# Interface changes in an antibody Fv against an RND transporter

The target is an RND transporter from Pseudomonadota.

Target sequence, possibly a single domain: MFRKTALPTLILTAWLSWAGMAQAAGDGHAHAHEHKPLHGGVVMEVRDMDYELVAQPALLQLYLRDHGKPADLAQASAKLTLLTGADKQEVTLQSAGDKLEARGSFKLAAGTKAVAVVTLAGKPLGTVRFVLK

Starting Fv, numbered sequentially along each chain: VH: DVQLQESGPSLVKPSQTLSLTCSVTGDSLYAITWSWIRKFPGNRLEYMGFVRLTGRTGYNPSLKSRISITRDTSKNQYYLDLNSVTTEDTATYYCANLSSGYWGQGTLVTVSA VL: DIVLTQSPATLSVTPGNSVSLSCRASQSVGNLLHWYQQKSHESPRLLIKYASTLMSGIPSRFSGSGSGTDFTLSINSVETEDFGMYFCQQSYGELDTFGGGTKLEIK

Modelled complex:
């Protein structure tokens, strides 16, 4: 019964709890404690928009939810800045269906800071800040 | 903060087109979808439809043949056109950004001969 | 289309007592169910989003619960300013929908 091992699920649950607490402390505006990742990423709510960053060494994905519903990303892009120690990478995420994404080689560690600036239909939506775990 | 204001005629004759404007001011940085909602006499709310910042729209099927929602992003204005109105279209019309919970004041439109 | 059925249609309560308002969805909407209050001559006011998240500035006597198809708005110790209409709204579908409303009135 290889797939019955709950260790990945328990680890994921602990991360969800931490992400929620970190989000509530970080943005200066009291927001919901129900911001669960849907894609296993880090979720930040900024002014009633949920941003979920999934960051892997070869793949970066950013999901946006407008009132819980996936946002229309057809005319969207994002600039993502990754800061891992002294290393800085700037990456452009392009629309790919229900997310913005980039493939490549990314230097990631626990504590990596990620700063996203999302543009939608020519309108910059402001800055979203993540801390990877 | 975001402020929404509906404007347009308060009286429309049957069979004509009802045209309303929603003007949005203030900080709308993260708002990407605008909706039109109406409240009938008797306090029932009906979701009419939306327009997204991208220009994509969606309409209530009961209105689909009669409704058009458009936008002018340079003016930060959103428009409702409802064709072939009847007295049953008498309602208070609101524009709103539902994700933030900001609504206009509403405008009463009466359809009468 | 997702139909939201609210019950009761009218709820009479003496101030100080607690009440619960029901909203049932015709299909699962997850937690994408929101609650509004609308008083006479006012625009709707968002109370709770995502079934249970209390909006900033809303009194703590309001709370929401439920997921999927069955949702409840609770008001502990109703105050006189709480009388008015209450609507549920879903954002799961392509188009949002509203419930028929519950009128909360003084007994």
């Amino acid at each position: 019964m290889f797939r019955k091992t709950a260790l990945p699920t328990l680890i994921l649950t602990a991360w969800l709890s931490w992400a929620g607490m970190a989000q509530a402390a970080g943005d200066g505006h009291a927001h919901a404690h129900e911001h669960k990742p849907l894609h296993g990423g880090v979720v930040m709510e900024v002014r009633d928009m949920d941003y979920e960053l999934v960051a892997q060494p070869a793949l970066l994905q950013l999901y946006l939810r407008d009132h819980g519903k996936p946002a229309d990303l057809a005319q969207a892009s994002a600039k993502l800045t990754l800061l891992t120690g002294a290393d800085k990478q700037e990456v452009t995420l392009q629309s790919a269906g229900d997310k913005l994404e980039a493939r490549g080689s990314f230097k990631l560690a626990a504590g990596t800071k990620a700063v996203a600036v999302v543009t939608l239909a020519g309108k910059p939506l402001g800055t979203v800040r993540f801390v990877l775990k | 903060d975001v402020q929404l204001q509906e404007s347009g005629p308060s009286l429309v004759k049957p069979s004509q087109t009802l045209s309303l404007t929603c003007s949005v001011t203030g900080d709308s940085l993260y708002a990407i979808t605008w909706s039109w909602i109406r409240k009938f006499p008797g306090n029932r709310l009906e979701y009419m439809g939306f327009v997204r910042l991208t220009g994509r729209t969606g309409y209530n099927p009961s209105l689909k043949s009669r409704i058009s929602i458009t936008r002018d992003t340079s003016k930060n204005q959103y428009y409702l056109d409802l064709n072939s109105v009847t007295t049953e279209d008498t309602a208070t019309y609101y524009c709103a950004n539902l994700s933030s919970g900001y609504w206009g004041q509403g405008t009463l439109v009466t359809v009468s001969a | 289309d997702i139909v939201l059925t609210q019950s009761p249609a009218t709820l009479s309560v003496t101030p100080g007592n607690s009440v619960s308002l029901s909203c049932r969805a015709s299909q699962s909407v997850g937690n994408l169910l929101h609650w509004y209050q609308q008083k006479s001559h006012e625009s709707p006011r968002l109370l709770i989003k995502y079934a249970s998240t209390l909006m900033s500035g809303i009194p703590s006597r309001f709370s929401g619960s439920g997921s999927g198809t069955d949702f409840t708005l609770s008001i502990n110790s109703v105050e006189t300013e709480d009388f008015g209409m209450y609507f549920c709204q879903q954002s799961y579908g392509e188009l949002d929908t509203f419930g028929g409303g519950t009128k909360l009135e003084i007994k």

All structures and effects on binding come from prediction, not from experiment.

## Light CDR2 and heavy CDR1

In round 1, light Y50→H is computed to be unfavorable. The tyrosine lies against target H67 and hydrogen-bonds to the backbone of target G68. The histidine variant cannot be placed reliably, though its shorter side chain may be unable to do both jobs. The starting design remains the template, the best design so far, on which the next change is made.

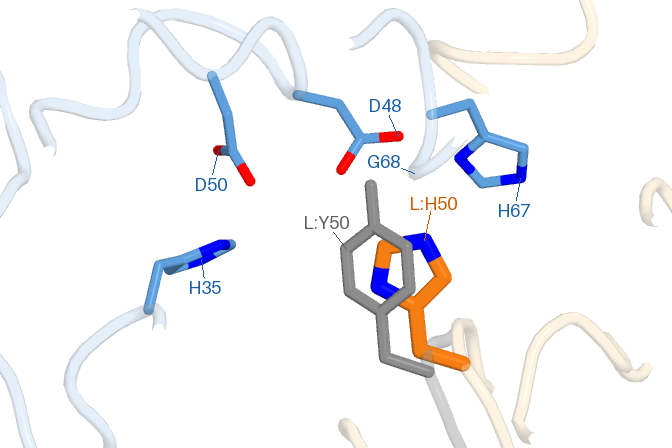
Light Y50→H near target H35, D48, D50, H67 and G68, with the old side chain gray, the new one orange and target residues blue. Each close-up shows one of several predicted models, with close polar atoms joined by dashes; the description keeps to bonds found in a majority of the models.

Round 2 brings heavy L29→D, which is computed to be favorable and gives the new template. Leucine rests on target L125 and makes a backbone hydrogen bond to target K123, whereas aspartate only grazes this stretch. Heavy Y30 and A31 also lose contacts there. The contacts do not explain the gain, but a negative charge may suit the surroundings of the lysine.

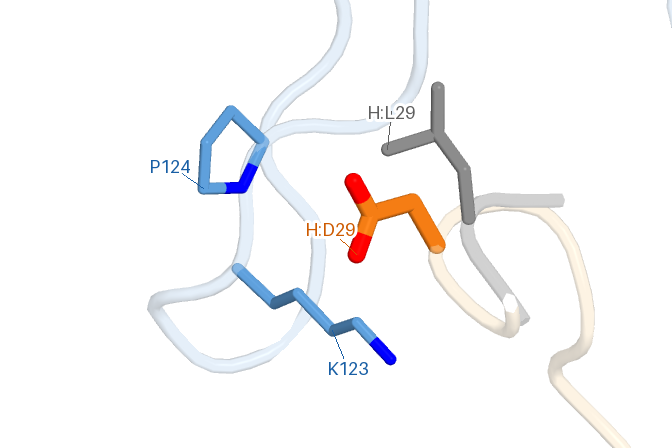
Heavy L29→D beside target K123 and P124, with the old binder overlaid on the new pose.

Heavy S28→D, in round 3, is computed to be neutral and is not kept. Aspartate retains the backbone hydrogen bond to target K123 and adds a salt bridge to it. The pose shifts, bringing new hydrogen bonds to target G126 and T127 while contacts with target D72 and E34 are lost. These effects may cancel.

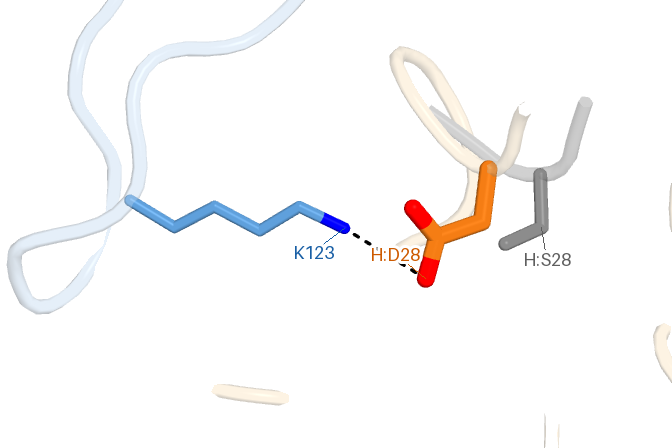
Heavy S28→D next to target K123.

Round 4 tests heavy D27→L, with essentially no computed effect, so the template stands. The salt bridge to target R47 disappears, leucine finds no lasting partner, and the pose moves. That bridge apparently contributes little, as is common for ion pairs open to water.

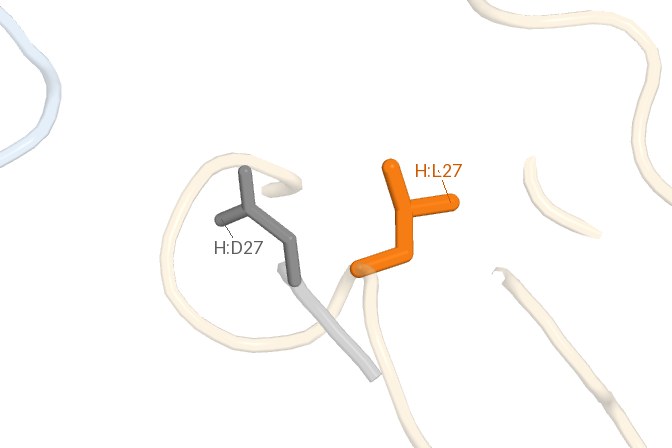
Heavy D27→L, with the old binder overlaid on the new pose and no target residue near enough to draw.

## Hydrogen bonds around target H67 and D72

In round 5, light S91→T is computed to be unfavorable and is dropped. Both residues sit against target H67 and hydrogen-bond to its backbone, and light E94 even gains a backbone bond to target K69. No lost contact accounts for the result, although a shift in pose suggests that the added methyl group fits poorly.

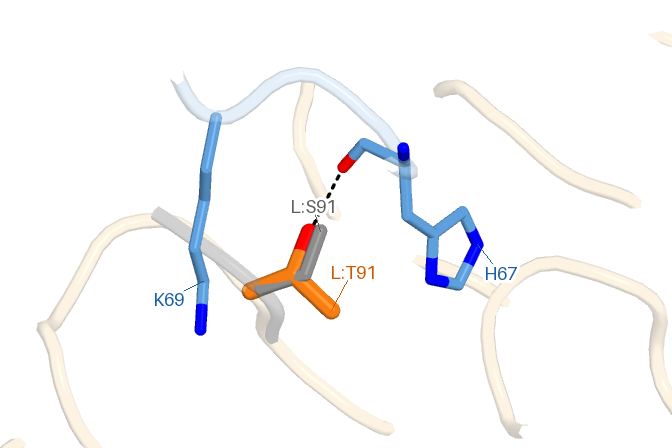
Light S91→T with target H67 and K69.

Heavy T54→S follows in round 6 and is computed to be unfavorable. Serine preserves the hydrogen bond to target D72 and the backbone bond to target Q75, but loses threonine's close packing against both, and the pose shifts. The methyl group probably fills useful space here, and threonine stays.

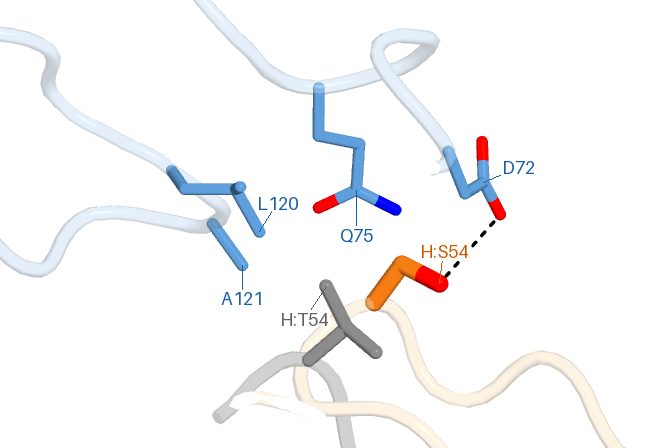
Heavy T54→S among target D72, Q75, L120 and A121.

Round 7 introduces heavy S99→N in CDR3, a change computed to be favorable. Serine hydrogen-bonds to target D66 and leans on target H67. In a shifted pose, asparagine does the same while also resting against target D48 and bonding to the backbones of D48 and H67. Heavy S100 gains a hydrogen bond to target D48 as well. The longer amide seems to reach polar groups that a hydroxyl cannot, and it joins the template.

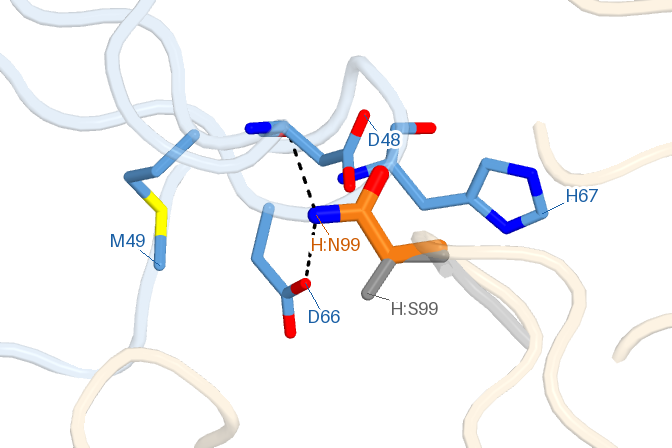
Heavy S99→N with target D48, M49, D66 and H67.

## Heavy CDR1 and CDR2

Round 8 makes the reversion heavy D29→L, which is computed to be strongly unfavorable. In this template the aspartate lies against target K123. Leucine only skims target K123, P124 and L125, and the bond from heavy S100 to target D48 is lost. As in round 2, an acid appears to suit this site better than a hydrophobic group, and aspartate is retained.

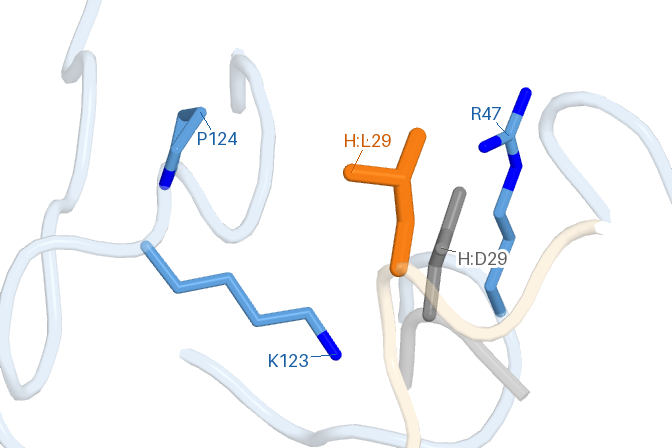
Heavy D29→L near target R47, K123 and P124.

For heavy R56→Q, in round 9, the computed effect is strongly unfavorable. Either residue makes only marginal contact with target D72, but with glutamine, heavy T54 no longer packs against that aspartate and heavy S100 loses its bond to target D48. Arginine, which stays, may help hold CDR2 in place through longer-range attraction to target D72.

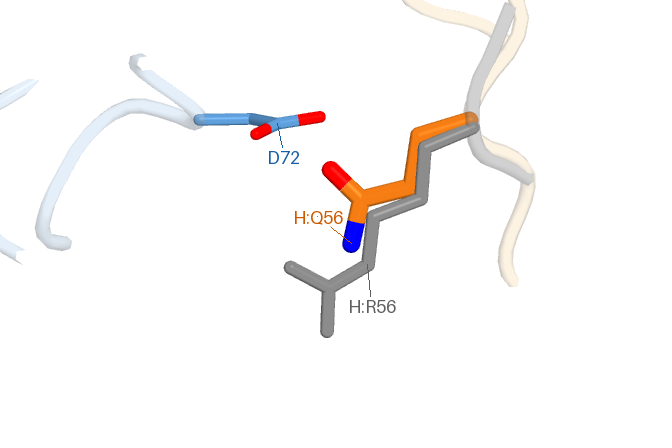
Heavy R56→Q near target D72, with the old binder overlaid on the new pose.

## The loops around target H67, G68 and K69

In round 10, light G93→W is computed to be strongly unfavorable and is discarded. The glycine backbone hydrogen-bonds to target K69, which tryptophan merely brushes. The bonds from heavy N99 to target D66 and from heavy S100 to target D48 also vanish, suggesting that bulk in light CDR3 disturbs the neighboring heavy loop.

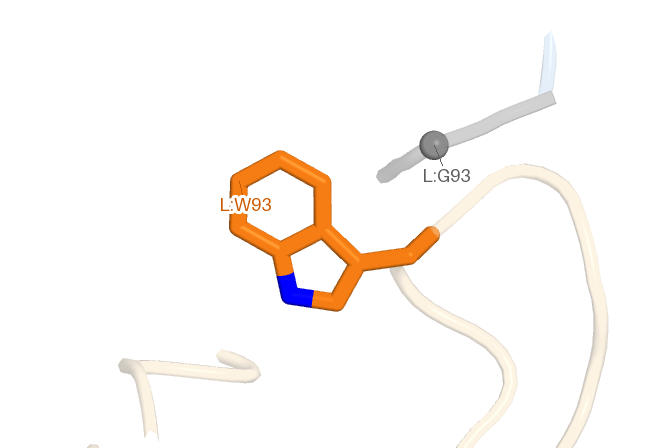
Light G93→W, with no target residue close enough to show.

Heavy L98→N, the change in round 11, is computed to be unfavorable, so leucine remains. Leucine has only a glancing contact with target H67, and asparagine has no stable one. Heavy R52 and T54 lose their packing against target D72, and heavy N99 its bond to the backbone of target D48. The leucine may act mainly by supporting the shape of the binding site.

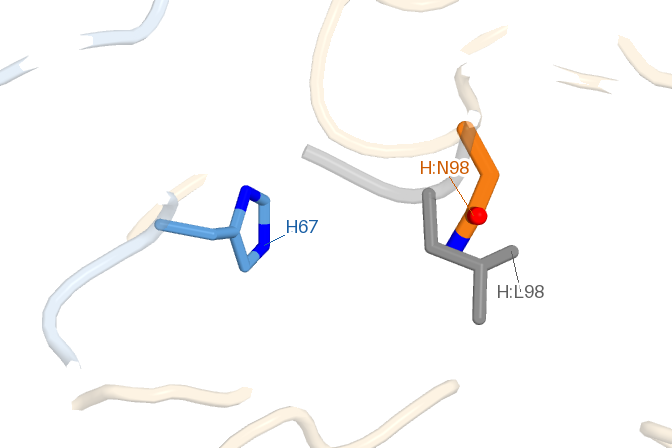
Heavy L98→N beside target H67.

Round 12 tries light Y92→L, which is computed to be neutral and is not adopted. Both residues just skirt target K69, so the aromatic ring seems to add little.

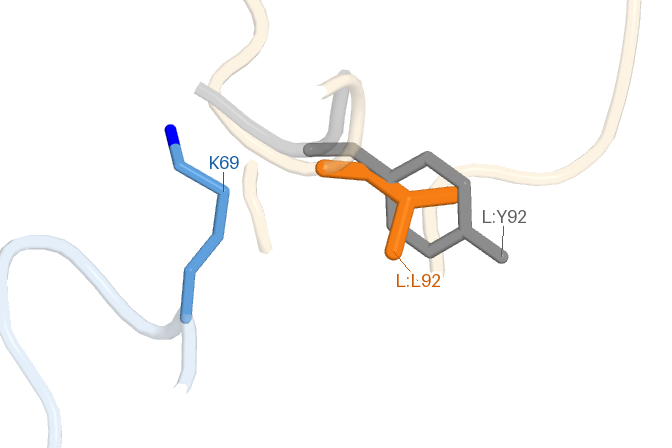
Light Y92→L near target K69.

Light Y50→H returns in round 13, and on this template it is computed to be strongly unfavorable. Once more the variant's pose is too uncertain to interpret. Tyrosine is kept, and its packing against target H67 and bond to the backbone of target G68 are the likely reasons for its advantage.

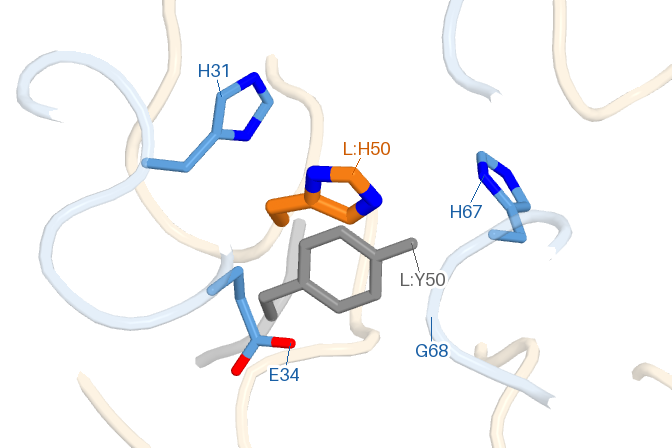
Light Y50→H with target H31, E34, H67 and G68.

In round 14, light D96→E is computed to be strongly favorable and enters the template. Aspartate forms a salt bridge with target K69. Glutamate keeps that bridge and also lies against target H67 and hydrogen-bonds to it. The backbone of heavy L98 gains a bond to the same histidine, although heavy S100 loses its bond to target D48. The extra methylene plausibly lets one carboxylate serve both the lysine and the histidine.

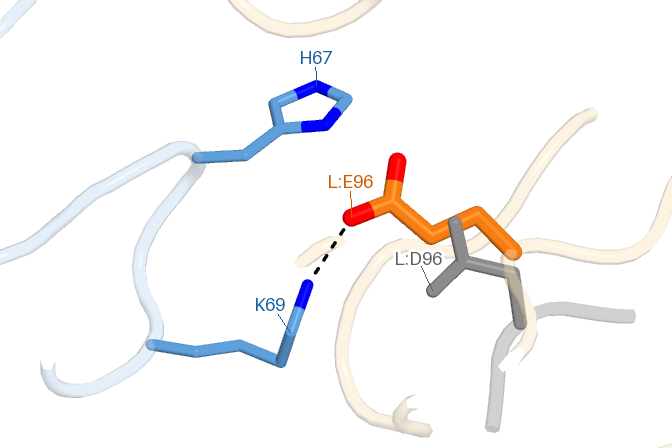
Light D96→E with target H67 and K69.

Round 15 examines light G93→R, and the computed result is unfavorable. Glycine now only grazes target K69, as does arginine, but the change costs heavy N99 its hydrogen bond to target D66. Tryptophan breaks the same bond, so the position may need the small size or backbone freedom of glycine, which is retained.

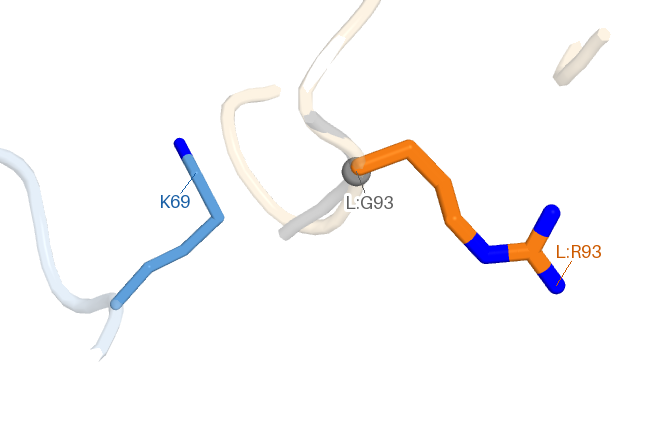
Light G93→R near target K69.

Repeated on the current template in round 16, light Y92→L is computed to make no real difference. Contact with target K69 stays marginal. Heavy L53 and T54 gain packing against target K123 and L120, respectively, without evident benefit, and the template is unchanged.

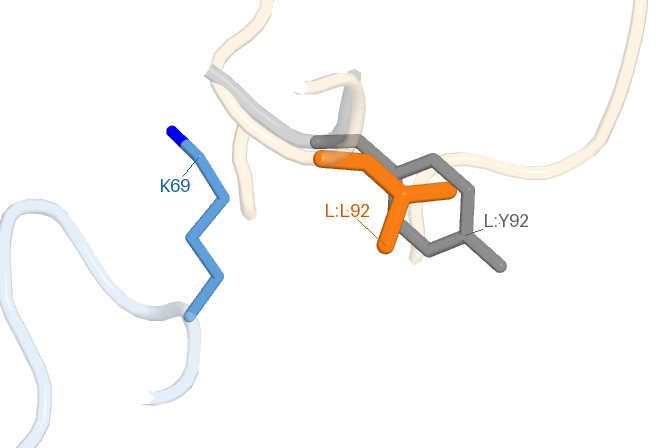
Light Y92→L beside target K69.

## Light CDR1

Light N31→D, in round 17, is computed to be neutral and is left out. Asparagine has no persistent target contact, and aspartate scarcely reaches target E34, while heavy L53 settles against target K123. The position is probably too peripheral for the added charge to matter.

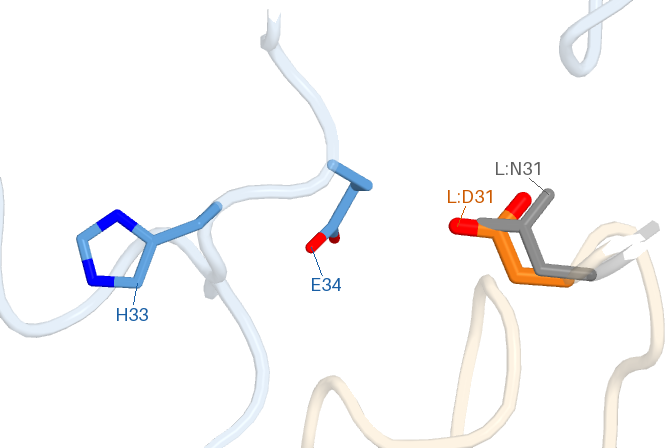
Light N31→D near target H33 and E34.

## The interface as a whole

The best design is the template from round 14, carrying heavy L29→D, heavy S99→N and light D96→E. It is computed to be far more favorable than the start, and its interface is predicted with confidence.

Final Fv: VH: DVQLQESGPSLVKPSQTLSLTCSVTGDSDYAITWSWIRKFPGNRLEYMGFVRLTGRTGYNPSLKSRISITRDTSKNQYYLDLNSVTTEDTATYYCANLNSGYWGQGTLVTVSA VL: DIVLTQSPATLSVTPGNSVSLSCRASQSVGNLLHWYQQKSHESPRLLIKYASTLMSGIPSRFSGSGSGTDFTLSINSVETEDFGMYFCQQSYGELETFGGGTKLEIK

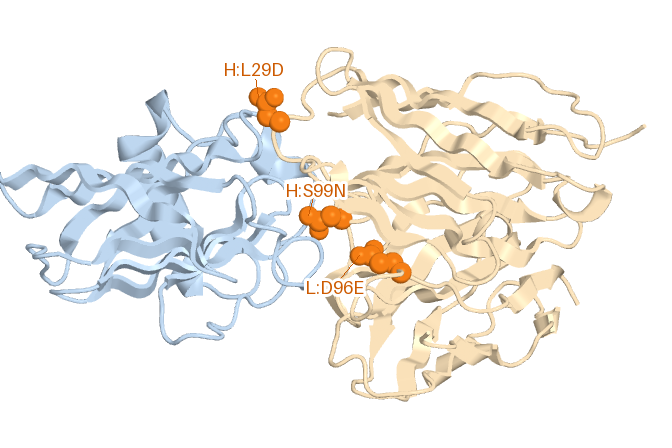
The final complex, with the target pale blue, the binder pale orange and side chains that differ from the start as orange spheres.

The predictions favor a binder that surrounds the target loop from D66 to K69 with polar side chains long enough to reach several partners, namely asparagine at heavy 99 and glutamate at light 96. Tyrosine at light 50 and serine at light 91 are preferred beside target H67, and the untested heavy T33 and light H34 add hydrogen bonds to this loop. Near target D72, the predictions favor threonine at heavy 54 and arginine at heavy 56, and beside target K123, aspartate at heavy 29. Heavy Y30 and I32, also untested, cover the hydrophobic patch formed by target V46, M49, L120 and L125.

The predictions argue against histidine at light 50, a branched threonine at light 91, large residues in place of light G93, and leucine at heavy 29. They also discourage trimming heavy T54, neutralizing heavy R56 or making heavy L98 polar, even though the last two have little direct contact with the target. The changes tried at heavy 27 and 28 and at light 31 and 92 leave predicted binding about the same, even where a salt bridge is gained or lost.